The target is a response regulator receiver domain-containing protein from Bradyrhizobium. Its site for this 63-residue minibinder combines a partly hydrophobic helix face with a neighbouring loop.

Target sequence: MSQDPFIACIDDDKSVRDAIEGFLKAFGFAVQAFSSAEDFMQSGRLNQTSCLIADVKLPGMSGIQLQQRLTASGQRVPTIFITAFSDPHRRAQALGAGAICFLEKPITKDDLLNCIQLALEQRREGGSS

Starting binder: PSNFERVLARVRRAARERGLRATRRDVRKLRRFYDANQSGGPLADDLVDLLAEGAFAILMSAR

The target helix presents residues from Ser15 to Phe27, and the loop runs from Lys105 to Thr108, followed by Lys109. The binder meets both mainly through its third helix. All structures and outcomes here come from computational prediction, not from experiment. Each variant is made from, and compared with, the incumbent, the best design so far.

## Variant 1: Q38S

Gln38, in a binder loop, only grazes target Lys14 and Asp18. Serine brings a large predicted gain and is carried forward. Ser38 just brushes Asp18, while binder Ser39 now rests against Lys14, so the shorter side chain may let the loop settle better.

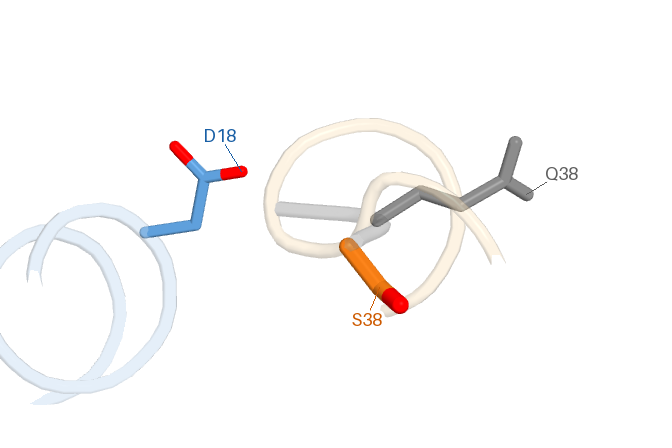
Q38S beside target Asp18, with the old side chain gray, the new one orange and target residues blue. These views use one predicted model apiece and draw its polar contacts as dashes; the text counts only contacts that most of the models share.

## Variant 2: D46I

Asp46, in the binder's third helix, touches target Pro106 and hydrogen-bonds to the Ile107 backbone. Computed binding goes down sharply. No reliable pose emerges, perhaps because isoleucine's side chain can neither make that bond nor compensate by packing.

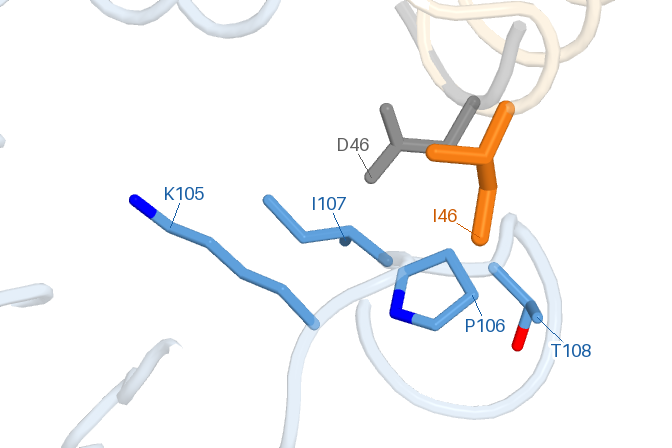
D46I overlaid on the earlier pose, near target Lys105 to Thr108.

## Variant 3: L51R

Binder Leu51 lies against Ala19 on the target helix. Arginine is predicted to be very damaging. The binder cannot be placed with confidence, and a long, charged side chain probably suits this small nonpolar spot poorly.

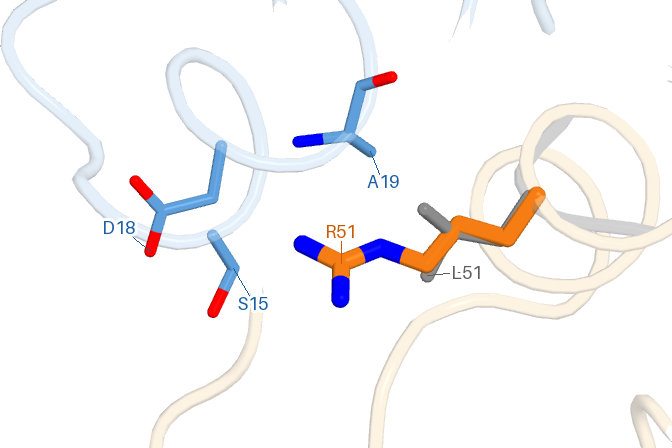
L51R overlaid on the earlier pose, near target Ser15, Asp18 and Ala19.

## Variant 4: Y34L+A57K

Tyr34, in the binder's second helix, has no lasting target contact, while Ala57, in the third, touches target Phe27. The pair is expected to enhance affinity, and both swaps join the incumbent. Leu34 also lacks a steady partner, Lys57 still meets Phe27, and binder Ser39 loses target Lys14. Lysine's longer chain may cover the ring better, but neither swap can be credited alone.

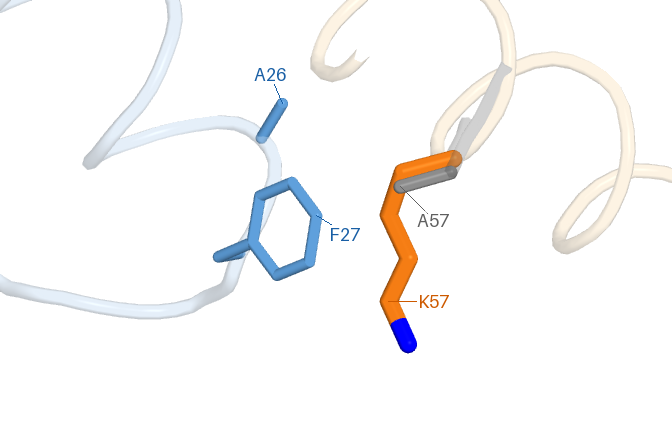
A57K beside target Ala26 and Phe27.

## Variant 5: L47F

Binder Leu47 nestles among target Ser15, Val16 and Ala19. Phenylalanine gives a large predicted loss. There is no dependable pose, which suggests the rigid ring is too bulky here.

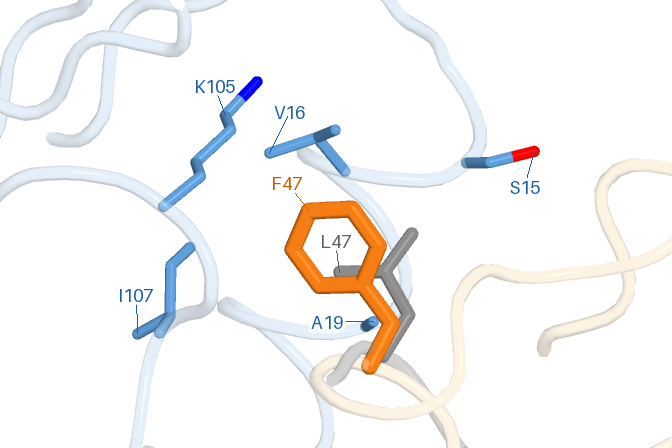
L47F overlaid on the earlier pose, near target Ser15, Val16 and Ala19.

## Variant 6: E53T

Binder Glu53 contacts target Phe23 and forms a salt bridge with Lys109. This swap is expected to reduce affinity greatly. Thr53 touches both residues and Phe27 too, but the bridge is gone and binder Leu50 loses target Ile107. The extra packing apparently cannot replace the charge pair.

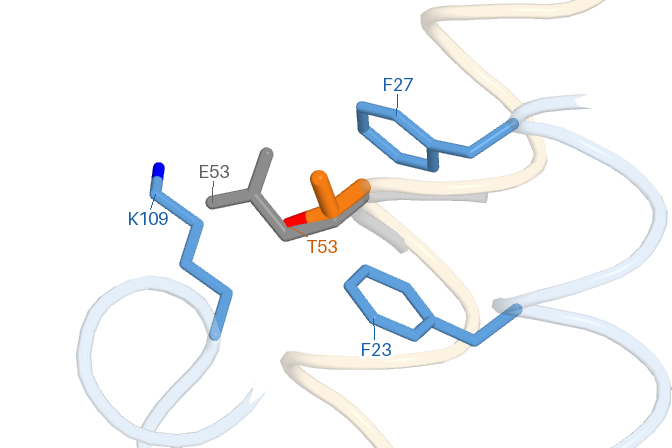
E53T beside target Phe23, Phe27 and Lys109.

## Variant 7: L50I

Binder Leu50 spans the site, touching target Phe23, Ile107 and Lys109. With isoleucine, computed binding falls steeply. The pose shifts, putting Ile50 against target Ala92. Branching next to the backbone may spoil the original fit even though side-chain size is unchanged.

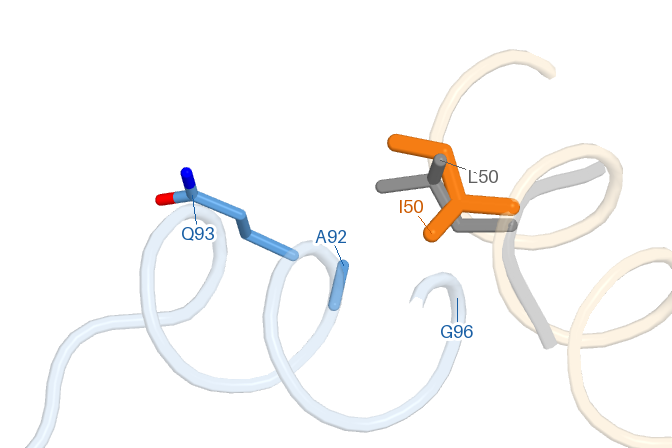
L50I near target Ala92, Gln93 and Gly96, with the old binder overlaid on the new pose.

## Variant 8: L50W+K57D

Binder Leu50 sits among target Phe23, Ile107 and Lys109, and binder Lys57 leans on Phe27. The predicted loss is large, with no trustworthy pose. Tryptophan may crowd the site, or aspartate may sit poorly by the aromatic ring; the effects cannot be separated.

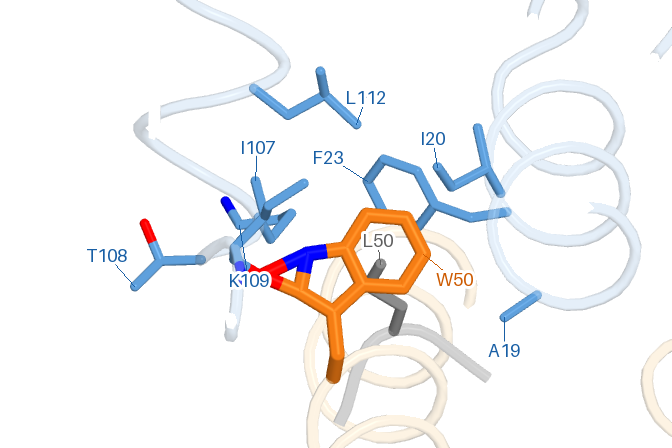
L50W among target residues including Phe23, Ile107 and Lys109.

## Variant 9: D46S+K57G

Binder Asp46 holds the target loop at Pro106 and Ile107, while binder Lys57 meets Phe27. Shortening both is predicted to be highly damaging, and the placement becomes uncertain. Serine may not reach the Ile107 backbone, and glycine may loosen the binder helix.

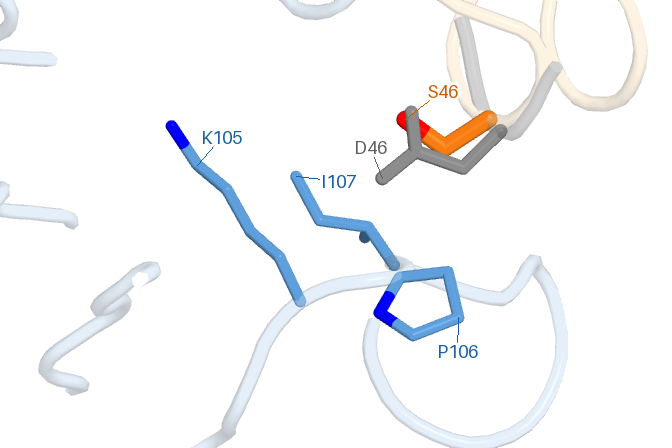
D46S overlaid on the earlier pose, near target Lys105, Pro106 and Ile107.

## Variant 10: L47V+I58P

Binder Leu47 covers target Ser15, Val16 and Ala19, and binder Ile58 touches Ala26. Computed binding drops far below the incumbent's, and no clear pose remains. Proline probably distorts the helix and valine may leave a gap, so either could be responsible.

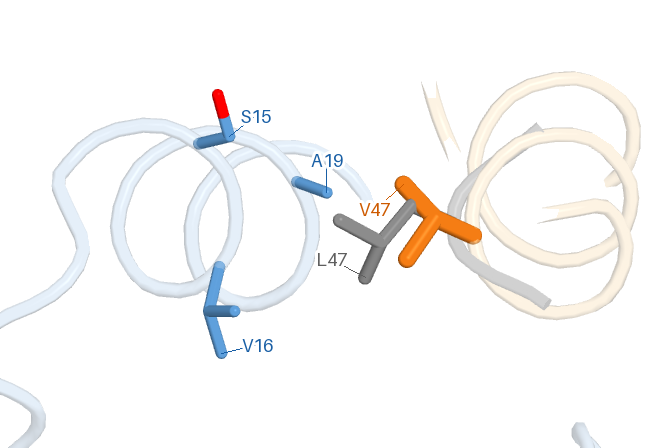
L47V overlaid on the earlier pose, near target Ser15, Val16 and Ala19.

## Variant 11: D46W+K57F

Aromatics replace binder Asp46, bonded to the target Ile107 backbone, and Lys57, next to target Phe27. The pair is predicted to be tolerated, with no real change, so the incumbent stays. Trp46 contacts target Val16, Lys105, Pro106 and Ile107, Phe57 keeps Phe27, and binder Leu50 loses Ile107. Broader packing may offset the missing hydrogen bond, though Phe57 could also contribute.

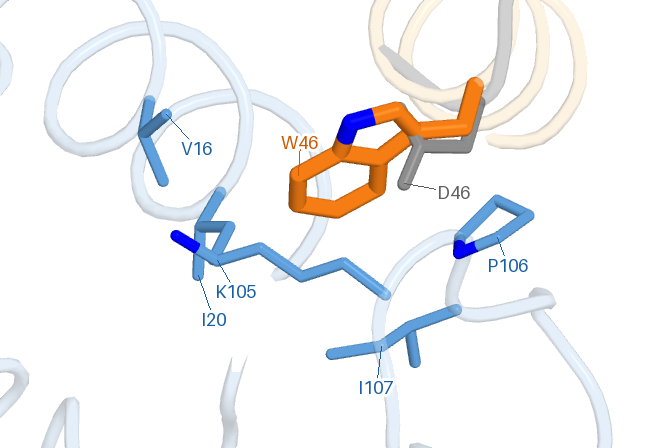
D46W beside target Val16, Ile20 and Lys105 to Ile107.

## Variant 12: D46M

Binder Asp46, which touches target Pro106 and bonds to Ile107, becomes methionine. A large predicted loss follows. Met46 lies along target Lys105, Pro106 and Ile107 without the hydrogen bond, and binder Leu50 loses Ile107. A flexible nonpolar chain seems a poor substitute for the polar anchor.

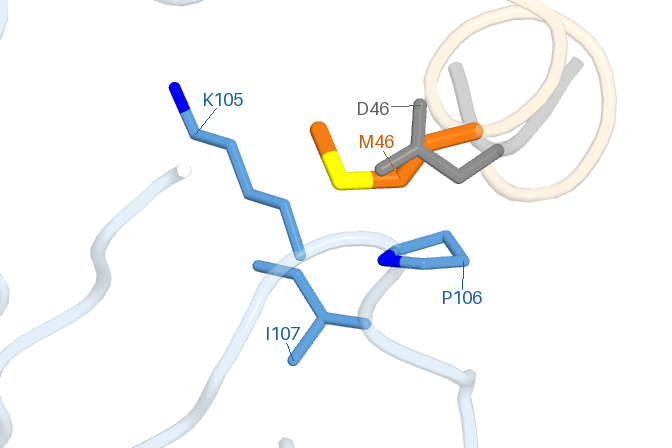
D46M beside target Lys105, Pro106 and Ile107.

## Variant 13: K57R

Binder Lys57 rests on target Phe27. Arginine leaves computed binding essentially unchanged, and lysine is retained. Arg57 makes the same contact, as might be expected of another long, positively charged side chain.

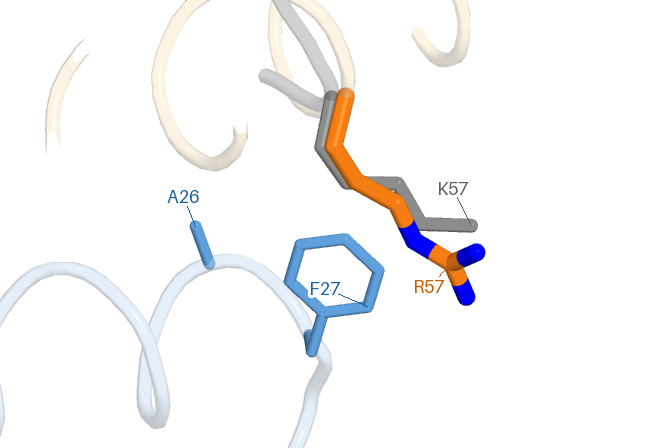
K57R beside target Ala26 and Phe27.

## Variant 14: L51F

Phenylalanine replaces binder Leu51 opposite target Ala19. The swap is expected to reduce affinity severely. No convincing pose is found, suggesting that this position needs a particular shape as well as hydrophobicity.

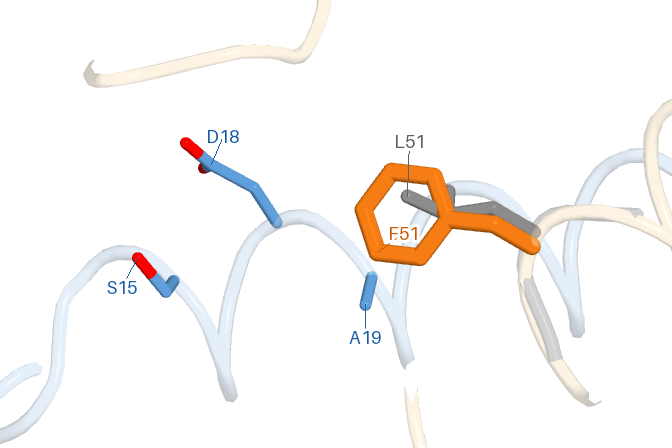
L51F overlaid on the earlier pose, near target Ser15, Asp18 and Ala19.

## Variant 15: L51I

Binder Leu51, the partner of target Ala19, changes to its isomer. Computed binding goes down a long way. The binder adopts a different pose, with Ile51 on target Ala92 and Leu95, so the original fit probably depends on leucine's shape.

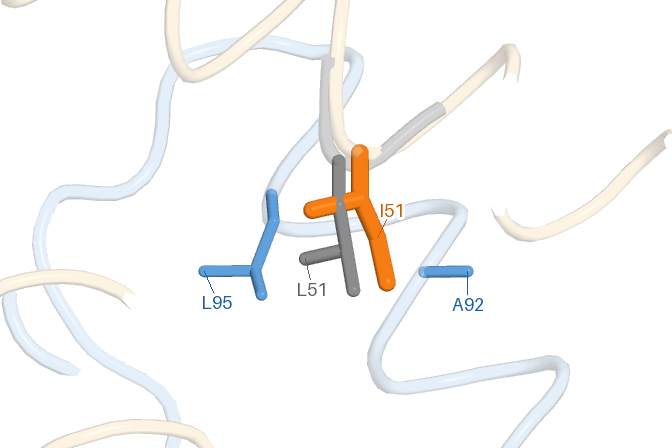
L51I near target Ala92 and Leu95, with the old binder overlaid on the new pose.

## Variant 16: L50Y

Tyrosine takes the place of binder Leu50 between target Phe23, Ile107 and Lys109. It is predicted to be strongly damaging. Without a reliable pose the cause is uncertain, but the ring and its hydroxyl may be hard to bury here.

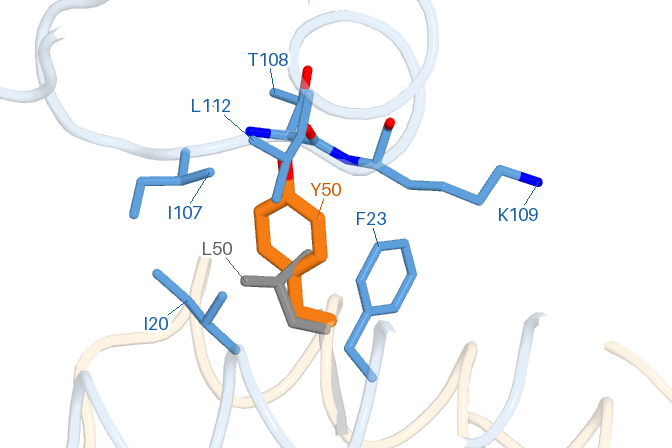
L50Y overlaid on the earlier pose, near target Ile20, Phe23, Ile107 and Lys109.

## Variant 17: D46E

Binder Asp46 contacts target Pro106 and bonds to Ile107; glutamate keeps its charge and adds a methylene. The result is a predicted loss. Glu46 touches only Pro106, and binder Leu50 trades target Ile107 for Ile20. The hydrogen bond disappears, suggesting that it depends on aspartate's length.

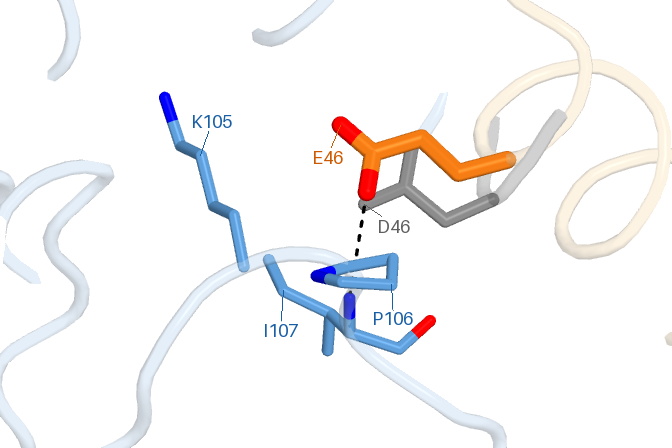
D46E beside target Lys105, Pro106 and Ile107.

## Variant 18: M60F

Met60, late in the binder's third helix, makes no persistent contact with the target. Phenylalanine is predicted to be advantageous and enters the incumbent. Phe60 has no steady target partner either, so the contacts do not explain the gain.

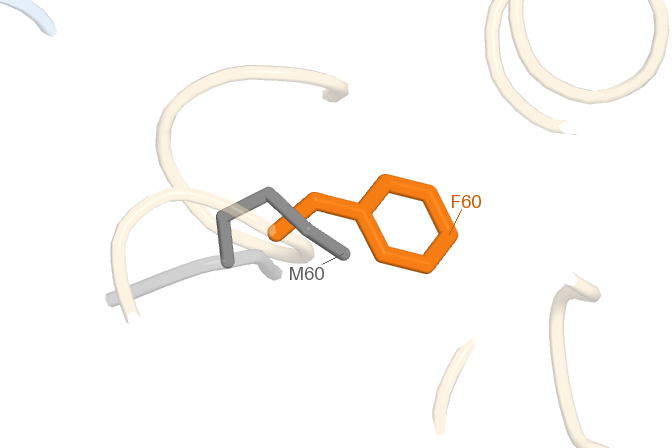
M60F, with no target residue near enough to draw.

## The best design and what the target favors

The best design carries Y34L+Q38S+A57K+M60F. It shows a large predicted gain over the start, and its interface is modelled with confidence.

Final binder: PSNFERVLARVRRAARERGLRATRRDVRKLRRFLDANSSGGPLADDLVDLLAEGAFKILFSAR

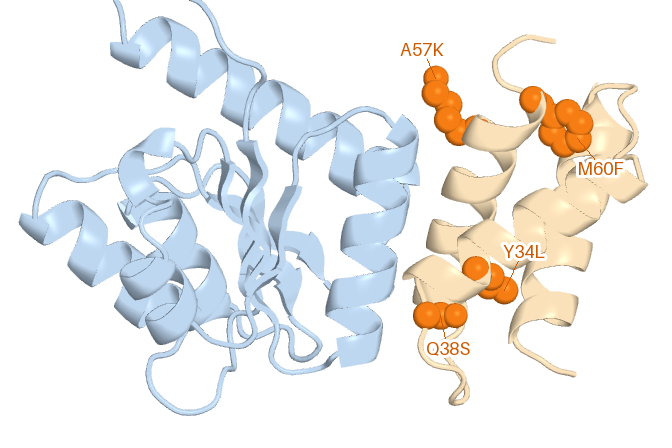
The final complex, with the target pale blue, the binder pale orange and side chains that differ from the start as orange spheres.

The predictions favor a binder helix with three central leucines: Leu47 on target Ser15, Val16 and Ala19, Leu50 on Phe23, Ile107 and Lys109, and Leu51 on Ala19. Every variant that changes one brings a large predicted loss, even with isoleucine at 50 or 51. Aromatic and beta-branched side chains are best avoided at these positions, as is arginine at 51.

Two acidic binder residues are favored alongside them: Asp46 for the hydrogen bond to the target Ile107 backbone, and Glu53 for the salt bridge to target Lys109. Of the alternatives at 46, only tryptophan keeps computed binding level, and it is seen only together with Phe57.

At the edges, binder Phe33 and Asn37 rest on target Gly22, and binder Ile58 on target Ala26. Position 57, facing target Phe27, accepts lysine or arginine about equally. Aspartate or glycine there and proline at 58 look unfavorable, though each appears only in a double swap. Outside the main contacts, the predictions prefer serine to glutamine at binder position 38 and phenylalanine to methionine at 60.